# Reshaping a minibinder against Rosoideae profilin

The binder covered a mostly helical face of profilin, an actin-binding protein, here from Rosoideae. Exposed tyrosines lay in the middle of this surface, with charged side chains and loops around its rim.

Target sequence: MSIPPTWDMYVEEYLMKIENSRQLKAGAIIGPGAYIWAQTDEFPTFKEAEMTSIMREFRDPGTLESLSFGGKTYMEIQHVGDSVIRARIPDSNSGITIAKTWTIHLIGLYDQTPKECSQIVENLGIYIKGKGH

The 65-residue minibinder met it with two helices and a C-terminal loop.

Starting sequence: SEERERRRRIFWEKLQRLIKLLEAADRKRARGEGVTEEEVREIEEADQEADEAMRKLFPGFPLPQ

Predicted starting complex, target first:
């Protein structure tokens, strides 16, 4: 019996495997109400309040001085248009990129190649949003 | 597998093309310019090509509801 397409497949087949030169450490798709629709095994446990704070930062840019997520604190919050937040751990290649669509937040965590890793998350977010999600 | 890797690479290339066209259209709109029918057609074709590449990677693909 074949398994129908799921959000797990997008995380495992795209976020984690696209563009072989650099790979995300972990990824997730978060639905409404901060519900996890899909995540990699290594995606950290996070608090609903952390997701709520991210949602508020999208609505009101510049409110957060730092971005707490999954047991880490990210600095240097950068908005790219209305739909992407990037943040970094200082003096490292570690960071988080969040792409917001109509219905989900696509989250990628990385420890290397921040530009390439962030682009993977951002591009997939654009595609998903273009399909009405 | 090697074939699945190839299909992912094709999708990524088609997606990058689509995004480049969308960004160019956005820049024109920011300048107060209209997007031509030819540019719209190019975007639609790039979108269709990205969808076709995605379907080859997931044969029964639609986005989950």
């Amino acid at each position: 019996m074949s398994i129908p397409p799921t959000w797990d497949m997008y995380v495992e087949e795209y976020l984690m495997k696209i563009e072989n030169s650099r790979q995300l450490k972990a990824g997730a798709i978060i639905g409404p109400g901060a519900y996890i629709w899909a995540q990699t095994d290594e995606f950290p446990t996070f608090k609903e309040a952390e997701m709520t704070s991210i949602m508020r930062e999208f609505r009101d840019p510049g409110t957060l001085e730092s971005l707490s997520f999954g047991g880490k604190t990210y600095m240097e919050i950068q908005h790219v248009g209305d739909s992407v937040i990037r943040a970094r751990i200082p003096d490292s290649n570690s960071g988080i990129t969040i792409a917001k669509t109509w219905t989900i937040h696509l989250i990628g965590l990385y420890d290397q190649t921040p530009k390439e890793c962030s682009q993977i998350v951002e591009n997939l977010g654009i595609y998903i949003k273009g399909k009405g999600h | 597998s090697e074939e699945r890797e190839r299909r992912r690479r094709i999708f990524w290339e088609k997606l990058q093309r689509l995004i480049k066209l969308l960004e160019a259209a956005d820049r024109k709109r920011a300048r107060g310019e209209g997007v031509t029918e030819e540019e719209v057609r190019e975007i639609e074709e790039a979108d269709q090509e990205a969808d076709e590449a995605m379907r080859k990677l997931f044969p029964g693909f639609p986005l989950p509801q």

All structures here were predicted by computer, and all outcomes came from evaluating their interfaces, with nothing measured. Each step added substitutions to the parent sequence, the best design up to that point, and was compared with it.

## Step 1: Q48R, M54F, G60N

Q48R and M54F in helix 2, with G60N in the loop, ranked far higher than the start. Binder M54 had rested against target Y10, Y14 and Y127. F54 kept Y10 and Y127, while binder L15 picked up Y14 and binder F61 gained a backbone hydrogen bond to Y10. Neither R48 nor N60 touched profilin steadily. A rigid ring plausibly suited the tyrosine cluster, although M54F was not tested alone. All three substitutions were carried forward.

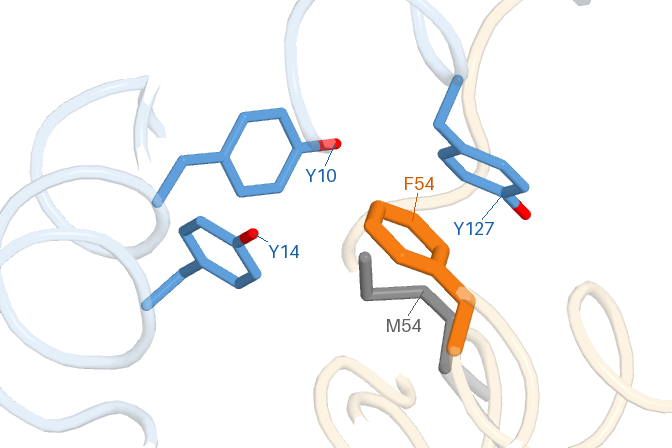
M54F beside target Y10, Y14 and Y127, with the old side chain gray, the new one orange and target residues blue. Only one of the repeated predictions is pictured each time, with dashes for its possible hydrogen bonds; some don't hold up in repeat predictions, and the text doesn't count them.

## Step 2: F11A, L63F

Pairing F11A in helix 1 with L63F in the loop ranked far lower, so the parent sequence stayed. Binder F11 had lain against target Y14 and Y127, and alanine reached neither. F63 kept leucine's contacts with target Y10, Y127 and K131 but lost H133. Uncovering the tyrosines probably contributed to the drop.

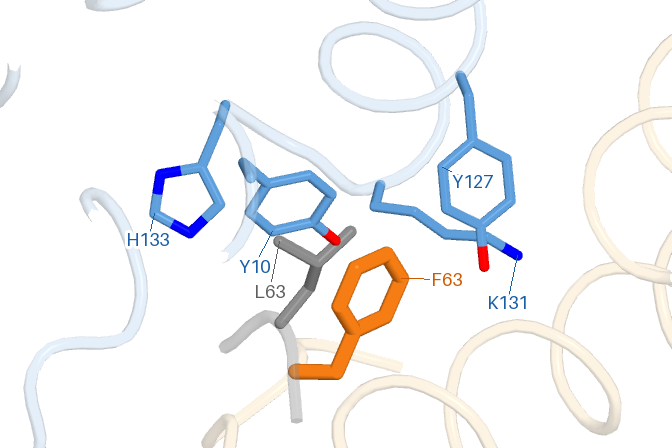
L63F among target Y10, Y127, K131 and H133.

## Step 3: L15Q, D51F, N60D

L15Q in helix 1, D51F in helix 2 and N60D in the loop ranked far lower and were discarded. The variant could not be placed reliably, leaving only the old contacts as clues. Binder L15 had touched target Y14, N123 and Y127, a largely aromatic patch that may disfavor glutamine. Phenylalanine could replace neither D51's hydrogen bond to target Y127 nor its salt bridge with K131.

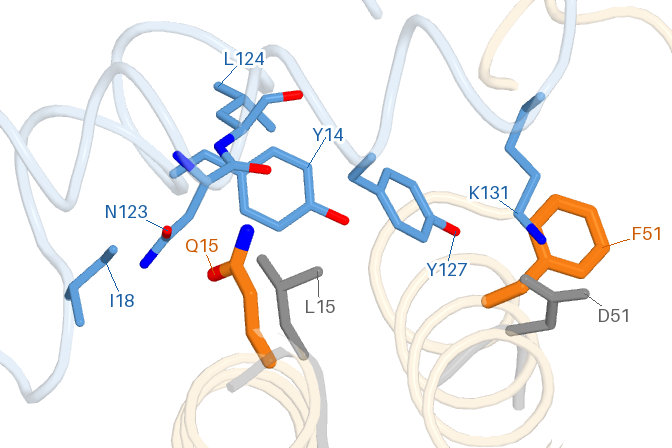
L15Q and D51F near target Y14, N123, Y127 and K131.

## Step 4: R4T, F61I, L63I

With R4T in helix 1 and F61I and L63I in the loop, the design ranked far lower and was dropped. Threonine gave up R4's salt bridge with target E13. I61 touched target M9, Y10 and E13, but lost P5, T6 and the backbone hydrogen bond to Y10, while I63 retained only target K131. Isoleucine, branched close to the backbone, may have fitted this loop poorly.

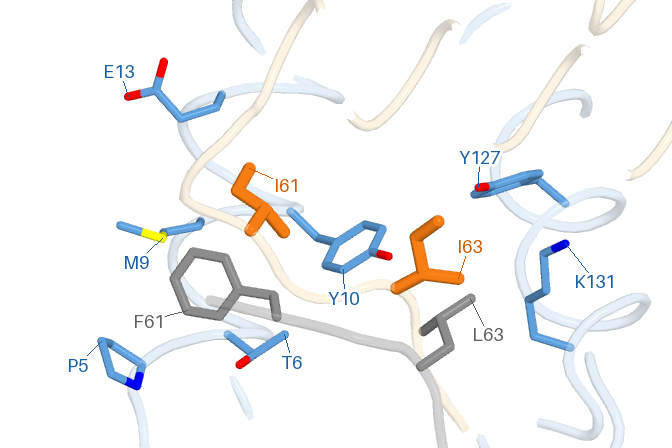
F61I and L63I with target P5, M9, Y10, E13 and K131.

## Step 5: R8Y, F54W, F61I

R8Y in helix 1, F54W in helix 2 and F61I in the loop ranked far lower and were not kept. No dependable complex emerged. Tyrosine lacked the charge for R8's salt bridge with target E13, and tryptophan may have been too bulky for F54's place against target Y10 and Y127.

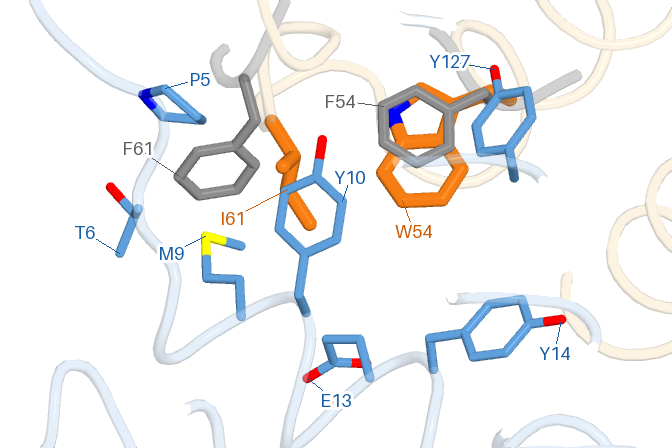
F61I and F54W near target M9, Y10, Y14 and Y127.

## Step 6: L18K, F61M, P64F

Combining L18K in helix 1 with F61M and P64F in the loop ranked far lower, leaving the parent sequence unchanged. Binder L18 had only grazed target Y127, whereas lysine brought a potentially repulsive charge near target K131. M61 and F64 both lay against profilin, but the backbone hydrogen bonds from these positions to target Y10 and H133 disappeared, perhaps loosening the loop.

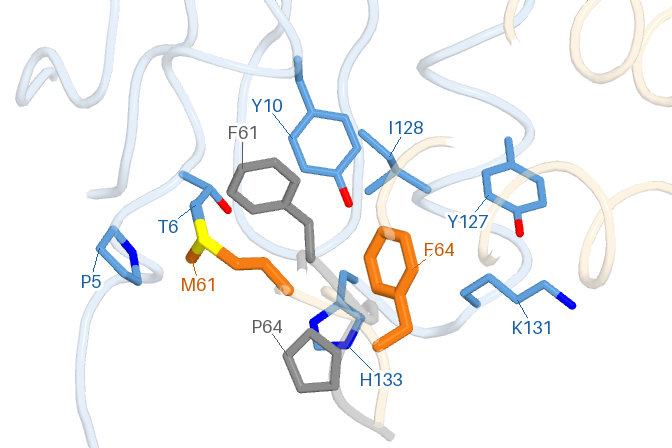
F61M and P64F with target P5, Y10, I128, K131 and H133.

## Step 7: D51E, F54N

The helix 2 substitutions D51E and F54N ranked lower and were set aside. The longer glutamate preserved the salt bridge with target K131 but lost the hydrogen bond to Y127. N54 touched target Y127 and hydrogen-bonded to Y14, yet no longer covered Y10. The new polar bond apparently did not repay these losses.

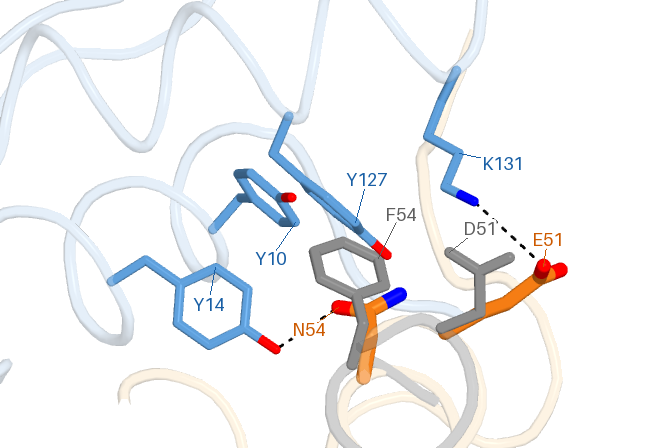
F54N and D51E facing target Y10, Y14, Y127 and K131.

## Step 8: I19L, L63F

I19L in helix 1 and L63F in the loop ranked far lower and were rejected. The binder's position became uncertain. I19 had sat against target N123 and I126, and L63 against Y10, Y127, K131 and H133. Both replacements remained hydrophobic, suggesting that shape mattered at one or both sites.

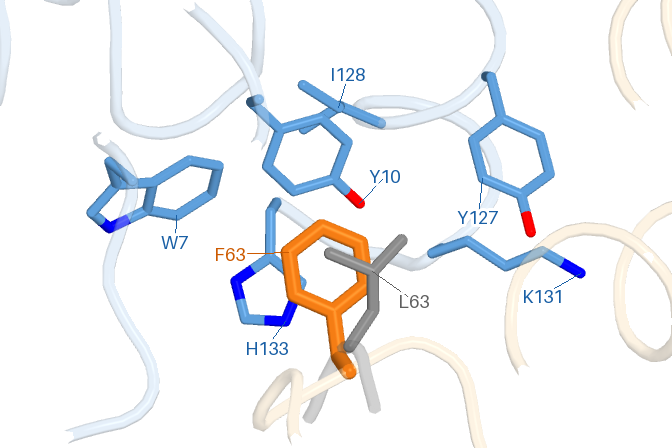
L63F near target W7, Y10, Y127, K131 and H133.

## Step 9: R8Q, F61Y, L63R

A variant with R8Q in helix 1 and F61Y and L63R in the loop ranked far lower and went no further. It had no trustworthy placement. Glutamine removed the charge that had paired with target E13, and R63 put a positive charge where leucine had touched target K131. Either could have hurt, as could Y61's added hydroxyl.

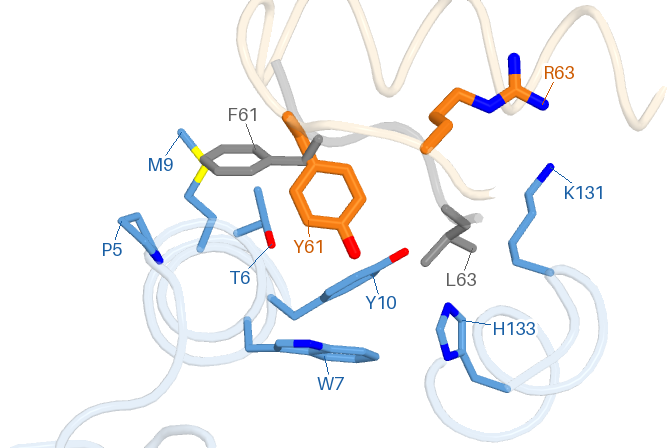
F61Y and L63R with target P5, M9, Y10, K131 and H133.

## Step 10: D47N, F54Q

D47N and F54Q, both in helix 2, ranked far lower, and the parent sequence stood. Neutral N47 made a hydrogen bond to target K131 in place of a salt bridge. Q54 touched target Y14 and Y127 and hydrogen-bonded to Y14, but lost Y10, as N54 had. This again suggested a preference for nonpolar packing at position 54.

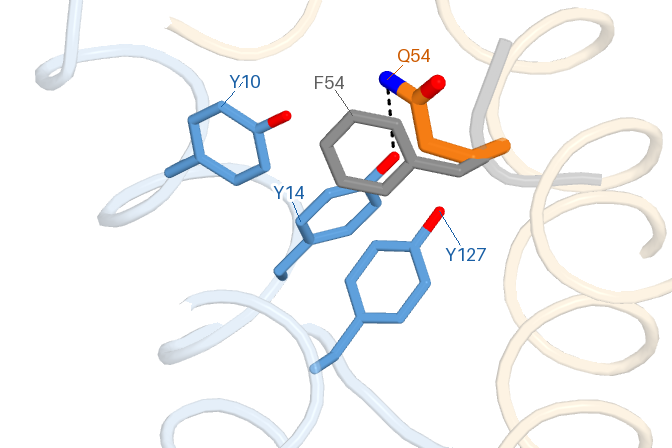
F54Q beside target Y10, Y14 and Y127.

## Step 11: E5K, F11Y

In helix 1, E5K and F11Y together ranked far lower and were abandoned. No convincing arrangement was predicted. Binder E5 had merely brushed target N20, while F11 had packed against Y14 and Y127. An added hydroxyl might have been hard to bury there, but the contacts did not settle the cause.

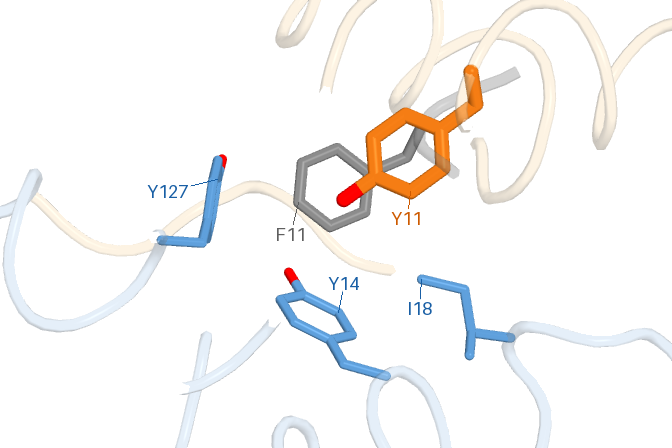
F11Y near target Y14, I18 and Y127.

## Step 12: F58Y, N60E

The loop substitutions F58Y and N60E ranked far lower and were not adopted. The complex was too uncertain to interpret. Binder F58 had nestled against target M9, Y10 and E13, where a hydroxyl may have lacked room. N60 had no lasting contact, though an effect of the new charge could not be excluded.

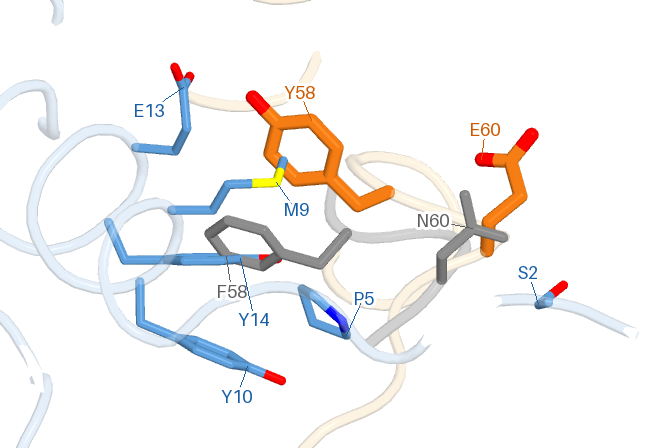
F58Y and N60E with target P5, M9, Y10, E13 and Y14.

## Step 13: W12L, L15M

Changing helix 1 by W12L and L15M ranked far lower, and neither was retained. Binder W12 had spanned target Y14, I18, E19, I120 and N123, hydrogen-bonding to E19. The binder now sat differently, with L12 just skimming target I126 and M15 against I126, Y127 and G130. The large indole had probably helped fix its orientation.

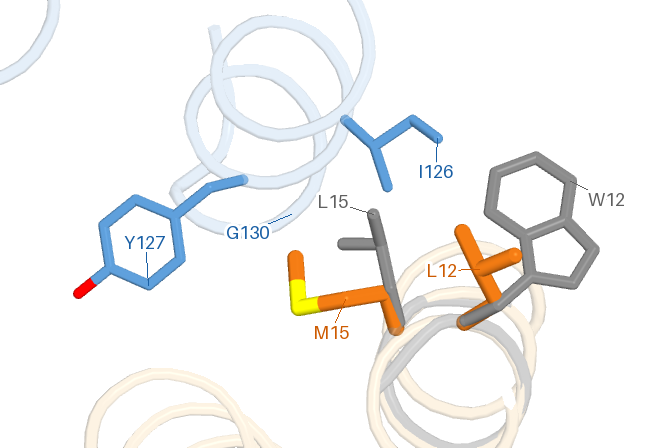
W12L and L15M near target I126, Y127 and G130, with the old binder overlaid on the new pose.

## Step 14: F58L, P64N

The loop substitutions F58L and P64N ranked higher and were carried forward. L58 kept target M9, Y10 and E13 and added Y14. N64 lost proline's contacts with target H133 and only grazed G130 and K131. Elsewhere, binder F11 reached target L124, and binder R8 and F54 gained contacts with target Y14 as W12 and L15 lost theirs. The smaller leucine may have let the interface resettle, but the two substitutions were not separated.

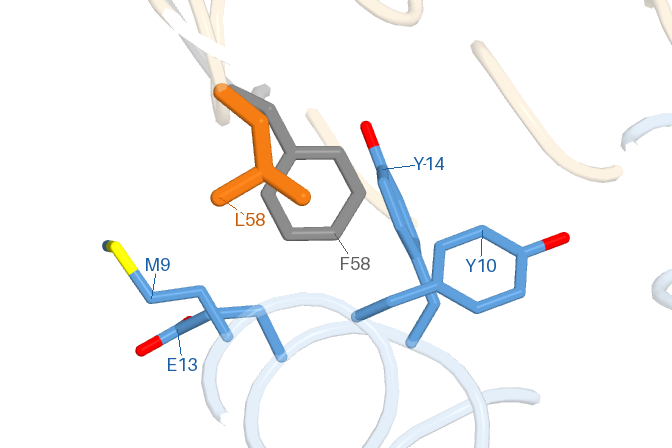
F58L against target M9, Y10, E13 and Y14.

## Step 15: R9F, F11I, L58E

R9F and F11I in helix 1, plus L58E in the loop, ranked far lower than the new parent sequence and were dropped. No reliable pose was found. Binder R9 had scarcely touched profilin, but F11 had covered target Y14, L124 and Y127. Losing that ring, or placing the acidic E58 beside target E13, could explain the fall.

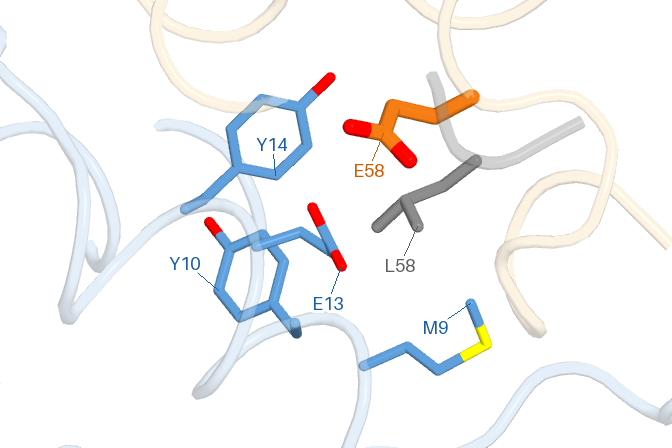
L58E near target M9, Y10, E13 and Y14, with the variant overlaid on the earlier pose.

## Step 16: R4Y, L58Y

With R4Y in helix 1 and L58Y in the loop, the design ranked far lower and was discarded. Its placement was unresolved. Y4 could not reproduce the salt bridge with target E13. Tyrosine at position 58 again accompanied a large drop, consistent with a site that preferred purely nonpolar side chains.

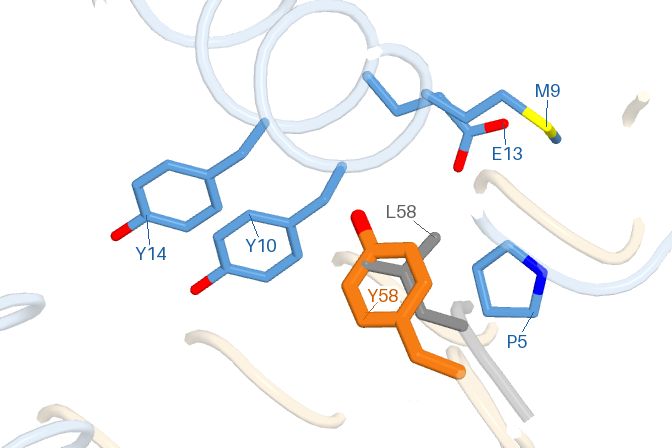
L58Y beside target P5, M9, Y10, E13 and Y14.

## Step 17: W12F, A50Y

W12F in helix 1 and A50Y in helix 2 ranked far lower, so the parent sequence remained. The prediction gave no clear binding mode. Phenylalanine lacked tryptophan's breadth and its hydrogen-bond donor for target E19. Binder A50 had lightly touched target Y127, where tyrosine might have caused crowding.

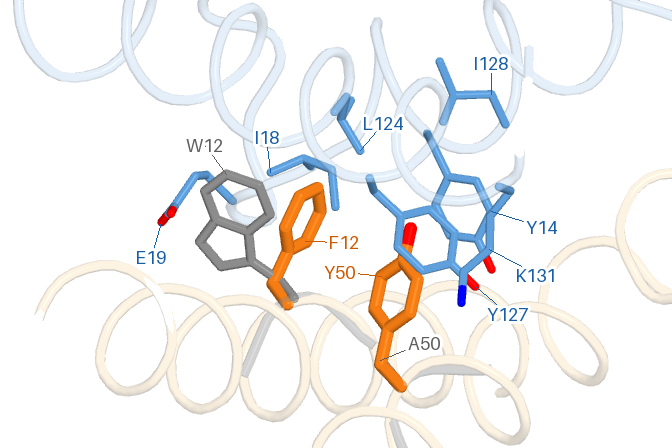
W12F and A50Y near target I18, E19, Y127 and K131, with the variant overlaid on the earlier pose.

## Step 18: F11L, D51R

F11L in helix 1 with D51R in helix 2 ranked far lower and was rejected. The binder could not be positioned with confidence. Leucine removed the ring lying against target Y14, L124 and Y127, while arginine presumably turned D51's attraction to target K131 into repulsion.

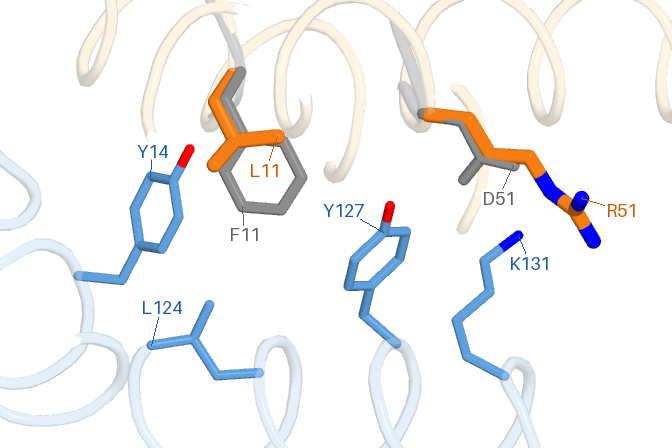
F11L and D51R near target Y14, L124, Y127 and K131, with the variant overlaid on the earlier pose.

## What this target wants from a binder

The best design came from step 14. It carried Q48R, M54F, F58L, G60N and P64N, ranked far higher than the start, and had a confidently predicted interface.

Final sequence: SEERERRRRIFWEKLQRLIKLLEAADRKRARGEGVTEEEVREIEEADREADEAFRKLLPNFPLNQ

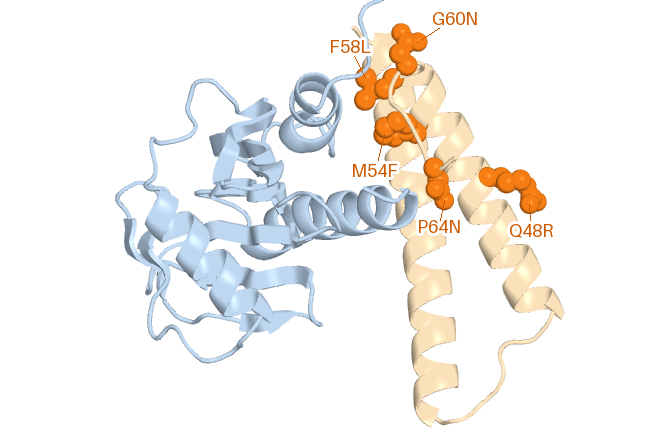
The final complex, with profilin pale blue, the binder pale orange and side chains that differ from the start as orange spheres.

Because substitutions always came in groups, the preferences of individual positions are inferences. The predictions favored nonpolar cover over target Y10, Y14 and Y127, supplied by phenylalanine at binder positions 11, 54 and 61 and leucine at 15, 58 and 63. Beside this core, they favored tryptophan at 12, which both packed against target I18 and I120 and hydrogen-bonded to E19. At the rim they favored complementary charges: binder R4 and R8 for target E13, and binder D47 and D51 for target K131, with D51 also bonding to Y127.

Designs ranked lower when they removed those charges, brought like charges near target E13 or K131, or put polar groups into the core. Even hydrophobic exchanges at binder positions 11, 12, 61 and 63 accompanied large drops, so predicted binding appeared to depend on side-chain shape as well as hydrophobicity.